The binder covers a surface of the target, a peptidase A2 domain-containing protein, made up of an N-terminal strand and a patch where further strands meet a short helix. The binder, a 63-residue minibinder, pairs its own short strand with the first site and lays two helices across the second.

Target sequence: MSSTLRLRRRRDTASSSKKFRIEMGKLLVKVRLEGRRFSVFEDALIDTGASFTVIPPAMADFLELEVNRDLPKAMLVTASGLIEAPVKTIEKLEVAGIEIEKVPAVIHKIPDPAPIKVLLGMNLIEKIKLIIDGKQESFRIEDPQ

Starting binder: DEEIIMQMTKSDYKILLAAIPTVMALKRAAYEHPTEENRELVLRLNDLLEDLEYIKEAADEAQ

Folding the sequences together gives this model.
């Protein structure tokens, strides 16, 4: 009927492991993306098939992200073929309580119909420990040892 | 910091699940049209969404 919840005003980020359910075959998480002055809290899909994290142009513009100096452009495989897209630097990305700095992101629109606006690619996933349990329809994100 | 204790029914939980995507859509509309007012709105809506997600996580753990 009802549940009693105990909530702290400030969210504690000290957790070393966080568990999620797999929904409709997708690894969905919330992320916070930061530029130097602004941030967004967004829906993301963990995409082990993508080499780089991808965000849409409006988000990159809002965050005032700068072109990545080491890799200003990258090739992105799309449904219509291979295209070249700019790469910009996310100053800080937080996922599951883990903060990762200076994350390169390819700037491109994310195909609908999904409600997600961030694809987390292998360049981000390599910085965390990702554990997928298909039988339990769950996954965990842990800060690597 | 302070601890908040609350009761949540199944109907409350459904309201929470509907609210999150609605607030997210409003925030996305705001950062796609970034007037000064909308930039402040995005930052406030980030805070709201983080709070709603925290409540949802607590509710999921209690079930």
């Amino acid at each position: 009927m009802s549940s009693t919840l105990r909530l702290r005003r400030r969210r504690d980020t000290a957790s070393s492991s966080k568990k999620f359910r797999i929904e409709m075959g997708k690894l969905l998480v919330k992320v916070r993306l930061e530029g130097r002055r602004f941030s967004v809290f967004e829906d993301a899909l963990i995409d082990t098939g993508a080499s780089f994290t991808v965000i849409p142009p409006a988000m990159a513009d809002f965050l005032e992200l700068e072109v990545n100096r080491d890799l200003p452009k990258a090739m992105l495989v799309t449904a219509s073929g291979l295209i070249e897209a700019p790469v910009k630097t996310i100053e800080k990305l937080e996922v599951a309580g883990i903060e990762i700095e200076k994350v390169p992101a390819v700037i491109h629109k994310i195909p609908d119909p999904a409600p997600i606006k961030v694809l987390l690619g292998m360049n981000l996933i390599e910085k965390i420990k990702l554990i997928i349990d298909g039988k339990q329809e769950s996954f965990r994100i842990e800060d690597p040892q | 910091d302070e601890e908040i204790i609350m009761q949540m029914t199944k109907s409350d939980y459904k309201i929470l699940l509907a609210a999150i995507p609605t607030v997210m859509a409003l925030k996305r509309a705001a950062y796609e049209h970034p007037t000064e007012e909308n930039r402040e709105l995005v930052l406030r809506l980030n805070d709201l969404l983080e709070d709603l997600e925290y409540i949802k996580e607590a509710a999921d753990e209690a079930q």

All structures and binding outcomes here come from computation, and none has been measured. Each round modifies the parent sequence, meaning the best design so far, and is compared with it. Substitutions always refer to the binder.

Round 1 introduces R28→K/Y54→E. R28, in the first helix, forms salt bridges with target E42 and D43, hydrogen-bonds to the P115 backbone and lies against K117. Y54, in the second helix, contacts target L7, R11 and the R8 backbone. The pair is predicted to diminish binding sharply, and no reliable complex emerges. Lysine keeps the charge but lacks arginine's branched hydrogen-bonding group, while glutamate gives up an aromatic ring; either could be responsible.

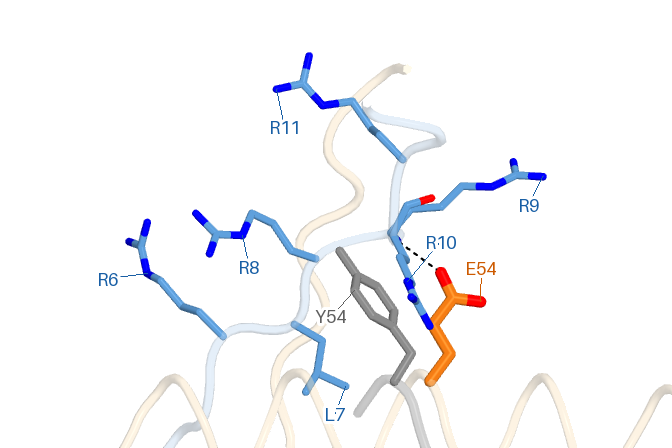
Y54→E near target L7, R8 and R11, with the old side chain in gray, the new one in orange and target residues in blue. These views use one predicted model apiece and draw its polar contacts as dashes; only those that persist from model to model count as bonds in the text.

Round 2 combines D1→G/R39→A/L43→F. The N-terminal D1 only grazes target R9 and R10. In the second helix, R39 rests on target F38 and F62 and hydrogen-bonds to the F62 backbone, while L43 touches F38. Predicted affinity is essentially unchanged, and the parent sequence stays. A39 retains only faint contact, and G1 and F43 make no persistent contact, suggesting that the three original side chains are dispensable in this combination.

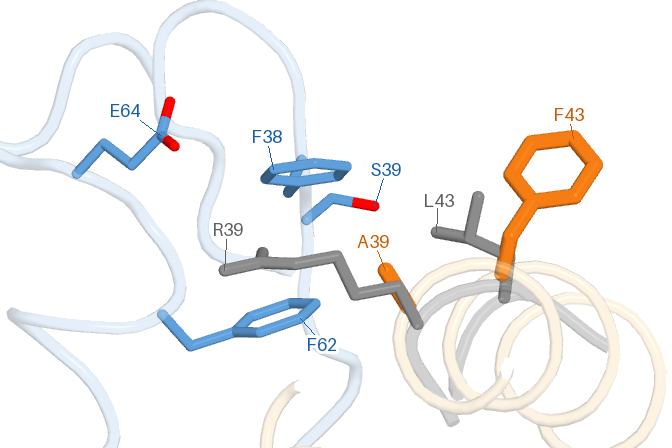
R39→A/L43→F beside target F38, S39, F62 and E64.

Round 3 tests R28→H/N46→V. R28 pairs with the target's acidic E42 and D43, and N46, in the second helix, hydrogen-bonds to target S39 and the F41 backbone. The result is a large predicted loss, with no dependable binding mode. Histidine is shorter than arginine and mostly neutral, and valine has no side-chain hydrogen-bonding group, so two polar attachments may be disrupted together.

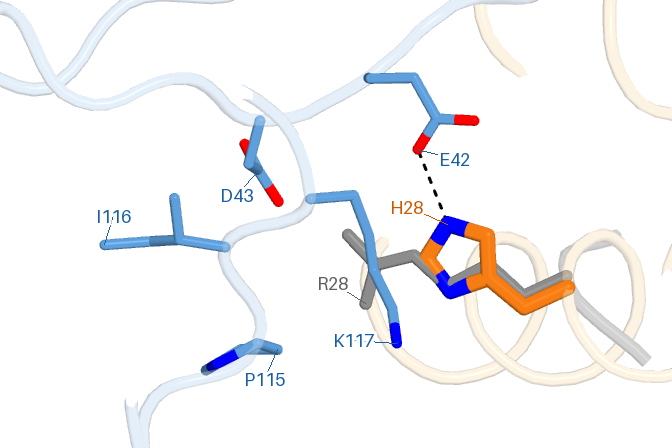
R28→H near target E42, D43, P115 and K117.

Round 4 makes E3→K/I20→M. E3, just before the binder's strand, forms a salt bridge with target R6, and I20, in the first helix, brushes target K30. The variant ranks lower. K3 only skims target L7, R8 and R9, while M20 stays marginal. The strand pairing also shifts: target L7 now bonds to the backbones of binder I5 and M6 instead of I4. Reversing a charge beside this arginine-rich segment is a plausible cause, although it is not tested alone.

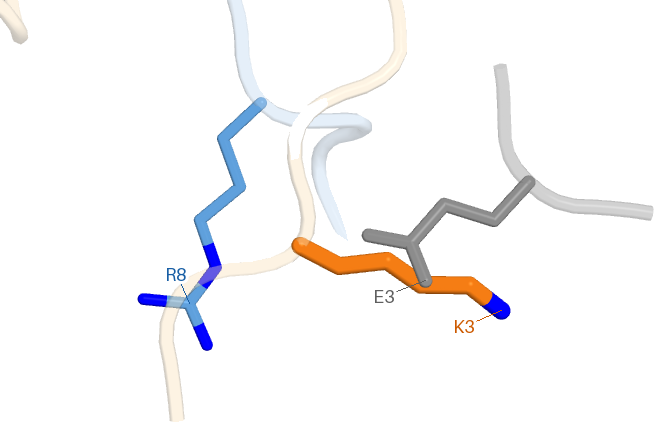
E3→K near target R8, with the old binder superimposed on the new pose.

Round 5 alters the second helix with R39→Y/L49→M/E53→F. R39 lies on target F38 and F62, L49 and E53 both contact target F41, and E53 forms a salt bridge with target K30. Predicted affinity decreases steeply, and the binder cannot be placed with confidence. The missing charge pair or crowding by new rings might contribute, but the three effects cannot be separated.

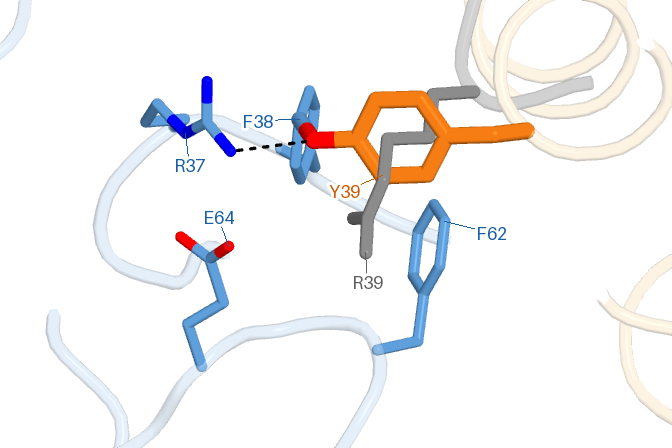
R39→Y among target R37, F38, F62 and E64.

In round 6, L49→F alone replaces a leucine that sits against target F41. This is predicted to diminish binding. F49 reaches both target F41 and K30, and binder R39 gains a salt bridge with target E64, but binder M6, Q7 and M8 lose hydrogen bonds to the target's N-terminal strand. The larger ring may shift the binder enough to loosen that pairing.

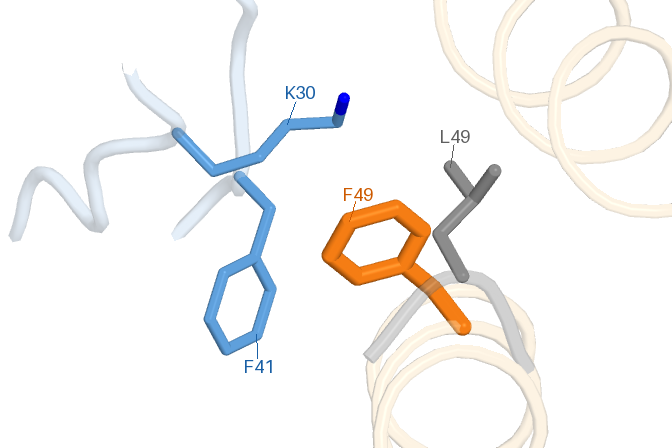
L49→F beside target K30 and F41.

Round 7 brings I20→L/E50→L. I20 has only a glancing contact with target K30, whereas E50, in the second helix, lies against target F41. The design ranks far lower and yields no trustworthy complex. Because the first substitution is conservative and peripheral, suspicion falls on removing an acid near target R32, though this remains an inference.

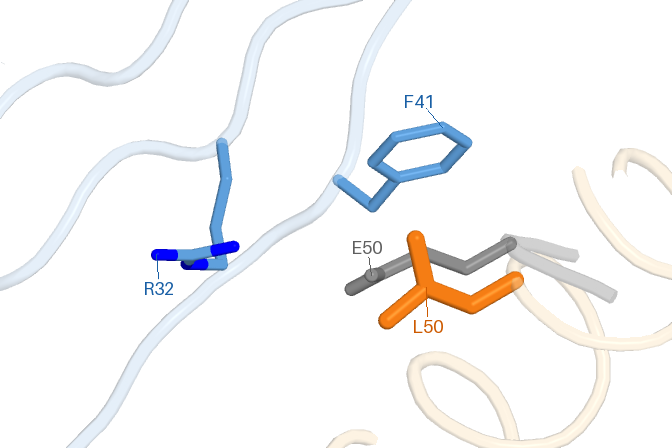
E50→L near target R32 and F41.

Round 8 applies D1→S/K27→F/A58→S. K27, in the first helix, forms a salt bridge with target E42 and a hydrogen bond to the F41 backbone. D1 lightly touches target R9 and R10, and binder A58, late in the second helix, grazes target L5 and L7. A large predicted loss follows, leaving the binding mode uncertain. A bulky ring may fit poorly at position 27, or serine may weaken the helix beside the target's leucines.

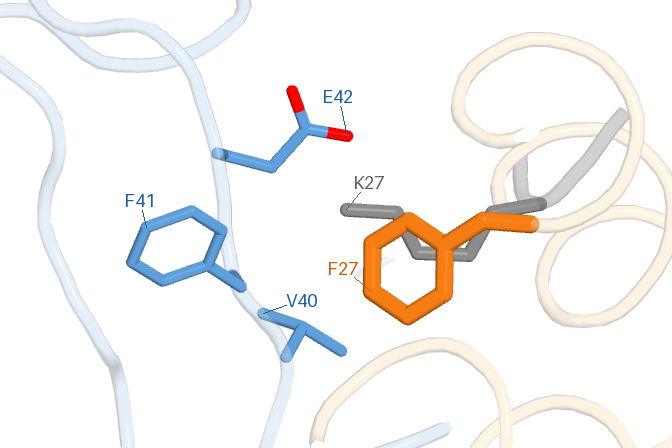
K27→F next to target V40, F41 and E42.

Round 9 pairs R28→F/L43→K, replacing the arginine that bridges target E42 and D43 and the leucine that touches target F38. Predicted affinity decreases greatly, and no convincing complex forms. Phenylalanine cannot balance two carboxylates, which is a likely reason, although K43 may also contribute.

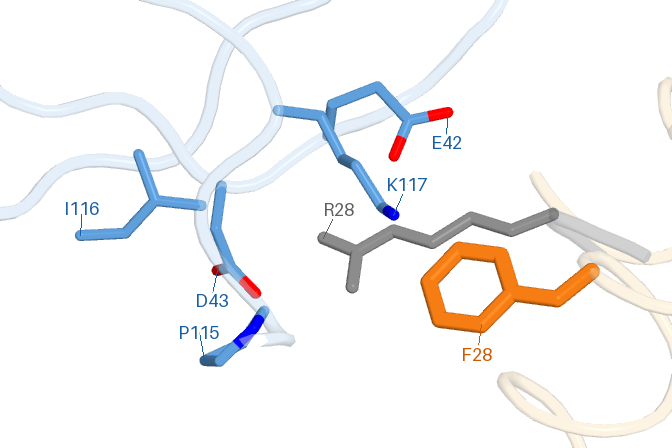
R28→F near target E42, D43, P115 and K117.

Round 10 examines D1→M/R28→Y/E50→D. D1 is at the fringe near target R9 and R10, R28 engages target E42 and D43, and E50 contacts target F41. The combination is predicted to diminish binding severely, with no reliable placement of the binder. Tyrosine can donate a hydrogen bond but supplies no positive charge, and aspartate has less reach than glutamate; either change could matter.

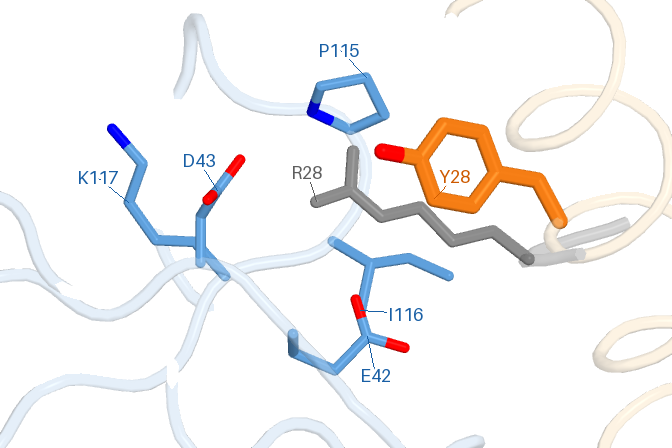
R28→Y near target E42, D43, P115 and K117.

Round 11 makes the single substitution L43→A, shortening a side chain that leans on target F38. It is predicted to boost binding and becomes the parent sequence. A43 has no lasting target contact. Binder R39 gains a salt bridge with target E64, while binder E57 loses one with target R11. Alanine favors helices and may let neighboring side chains settle better. The new bridge alone is an incomplete explanation, since it also appears with L49→F.

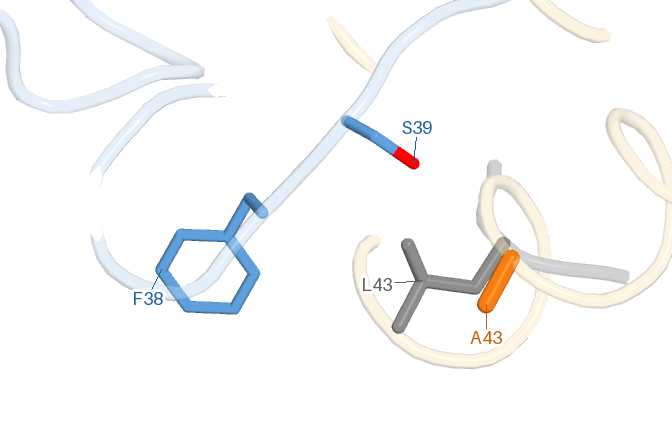
L43→A beside target F38 and S39.

Round 12 introduces K27→I/E36→P. K27 bonds to target E42 and the F41 backbone, while E36, near the start of the second helix, has no regular partner on the target. Predicted affinity increases, and both substitutions are carried forward. I27 only brushes target V40 and F41, and P36 stays clear. Binder R39 adds a hydrogen bond to the target D61 backbone, but binder N46 and E53 lose some contact around target F41. These contacts do not explain the gain. Proline may stabilize the helix's first turn, although neither substitution can be credited alone.

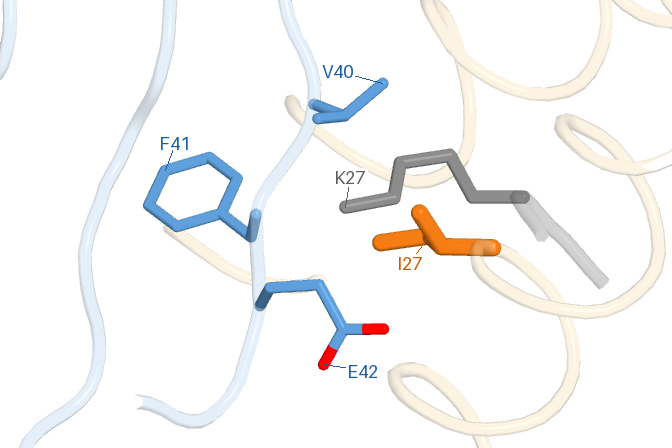
K27→I next to target V40, F41 and E42.

Round 13 tests A18→K/P21→D/H33→N. Binder A18 and P21 lie in the first helix and H33 in the loop after it, and none consistently touches the target. The outcome is a predicted gain, and all three enter the parent sequence. The new residues also stay off the interface, and binder R39 loses its bond to target D61. Any benefit is probably indirect, perhaps from removing a proline within the helix or pairing the binder's new lysine and aspartate.

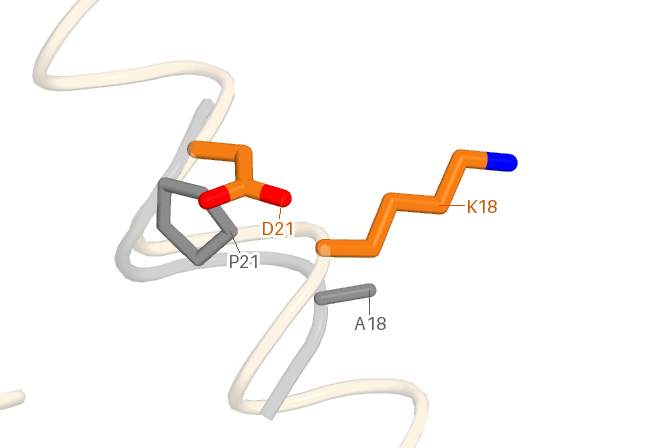
A18→K/P21→D, with no target residue close enough to be drawn.

Round 14 combines Y31→K/E57→A. Y31, late in the first helix, nestles among target V40, A58, M59 and F62 and hydrogen-bonds to E42. E57, in the second helix, forms a salt bridge with target K18. The variant ranks much lower, and its position on the target is unresolved. A charged amine probably suits this largely nonpolar pocket poorly, but the salt bridge is removed at the same time.

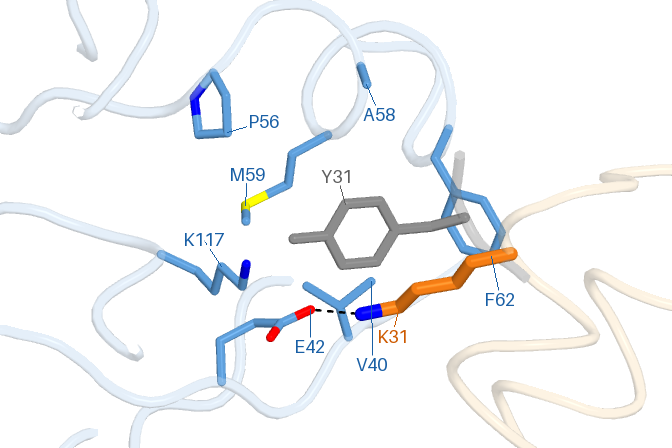
Y31→K among target V40, E42, A58, M59 and F62.

Round 15 changes the same pocket-filling tyrosine on its own, with Y31→Q. Predicted affinity decreases. Q31 still touches target V40 and F62 but loses A58, M59 and the hydrogen bond to E42, while binder I27 moves against target V40. Glutamine apparently cannot replace the ring's broad packing surface.

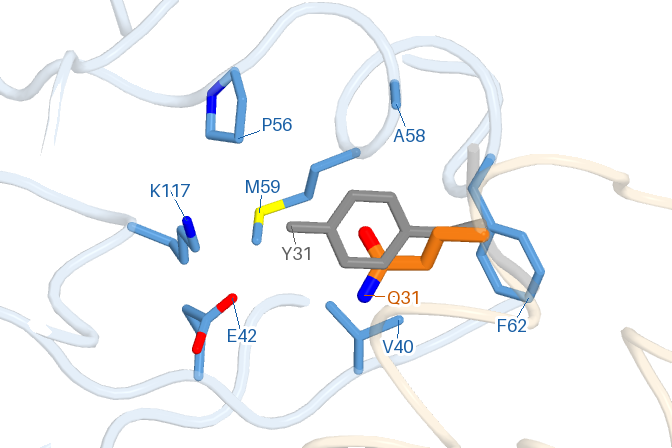
Y31→Q among target V40, E42, A58, M59 and F62.

Round 16 tries Y31→E, again replacing the ring that spans the pocket and bonds to target E42. Here the predicted loss is large. E31 contacts target M59 and F62 and hydrogen-bonds to the M59 backbone, but it sits close to the like-charged E42, against which binder R28 no longer packs. Repulsion on top of lost packing would explain why glutamate fares worse than the similarly sized glutamine.

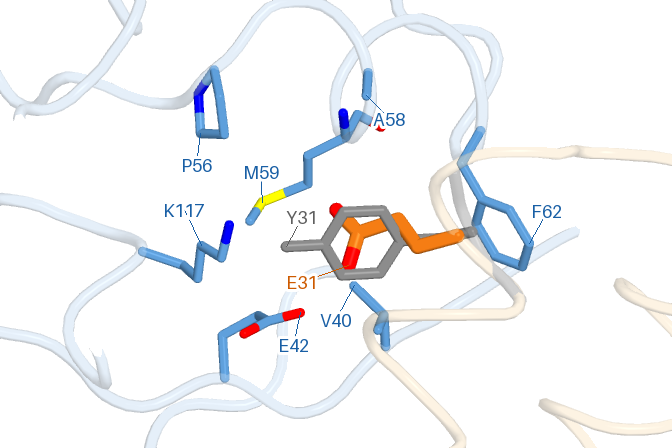
Y31→E among target V40, E42, A58, M59 and F62.

Round 17 makes M8→F in the binder's strand, where the methionine now has only slight contact with target S3. The design ranks about level with the parent sequence, which is retained. F8 lies against target L5 and forms a backbone hydrogen bond with S3, while binder Q7 bonds to target T4 and binder A59 meets target L5. Extra contact at this edge seems to add little.

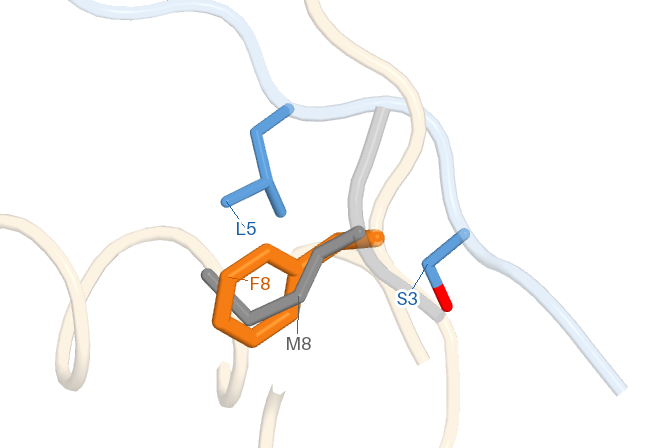
M8→F beside target S3 and L5.

Round 18 applies R28→H/R39→L. R28 bridges target E42 and D43, and R39 lies along target F38 and F62, bonding to the F62 backbone and to E64. The pair is predicted to diminish binding strongly, and no credible complex remains. Since an earlier parent tolerates alanine at position 39, losing R28 is the likelier cause, though R39 has since acquired its salt bridge.

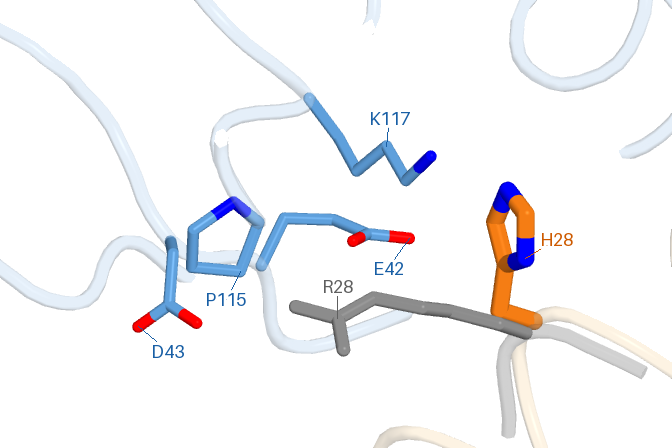
R28→H near target E42, D43, P115 and K117.

The best design overall comes from round 13 and carries A18→K/P21→D/K27→I/H33→N/E36→P/L43→A. It ranks far higher than the starting binder and has a confidently predicted interface, even though none of its new side chains makes substantial contact with the target.

Final binder: DEEIIMQMTKSDYKILLKAIDTVMALIRAAYENPTPENRELVARLNDLLEDLEYIKEAADEAQ

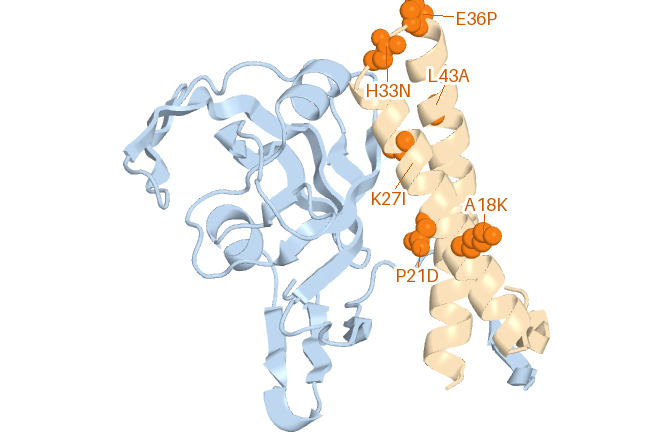
The final complex, with the target in pale blue, the binder in pale orange and side chains that differ from the start as orange spheres.

Against this target, the predictions favor two anchors on the binder's first helix. Position 31 calls for tyrosine, which fills the pocket of target V40, A58, M59 and F62 and bonds to E42; single substitutions support this directly. Position 28 appears to need arginine facing target E42 and D43. Every variant lacking it shows a large predicted loss, although each also carries other substitutions.

Around these anchors, the favored design surrounds target F41 with binder M24, N46, L49 and E50, and presents acidic E50, E53 and E57 to target R32, K30 and K18, respectively. Binder R39 and V42 cover target F62, and binder I4 pairs through its backbone with target L7. These roles rest mostly on modelled contacts and combined substitutions.

The predictions argue against glutamine or especially glutamate at position 31, phenylalanine at 49 and, less certainly, lysine at 3. They prefer alanine to leucine at 43 and do not require lysine at 27. Beyond the anchors, adjusting the binder's own helices appears more productive than adding target contacts.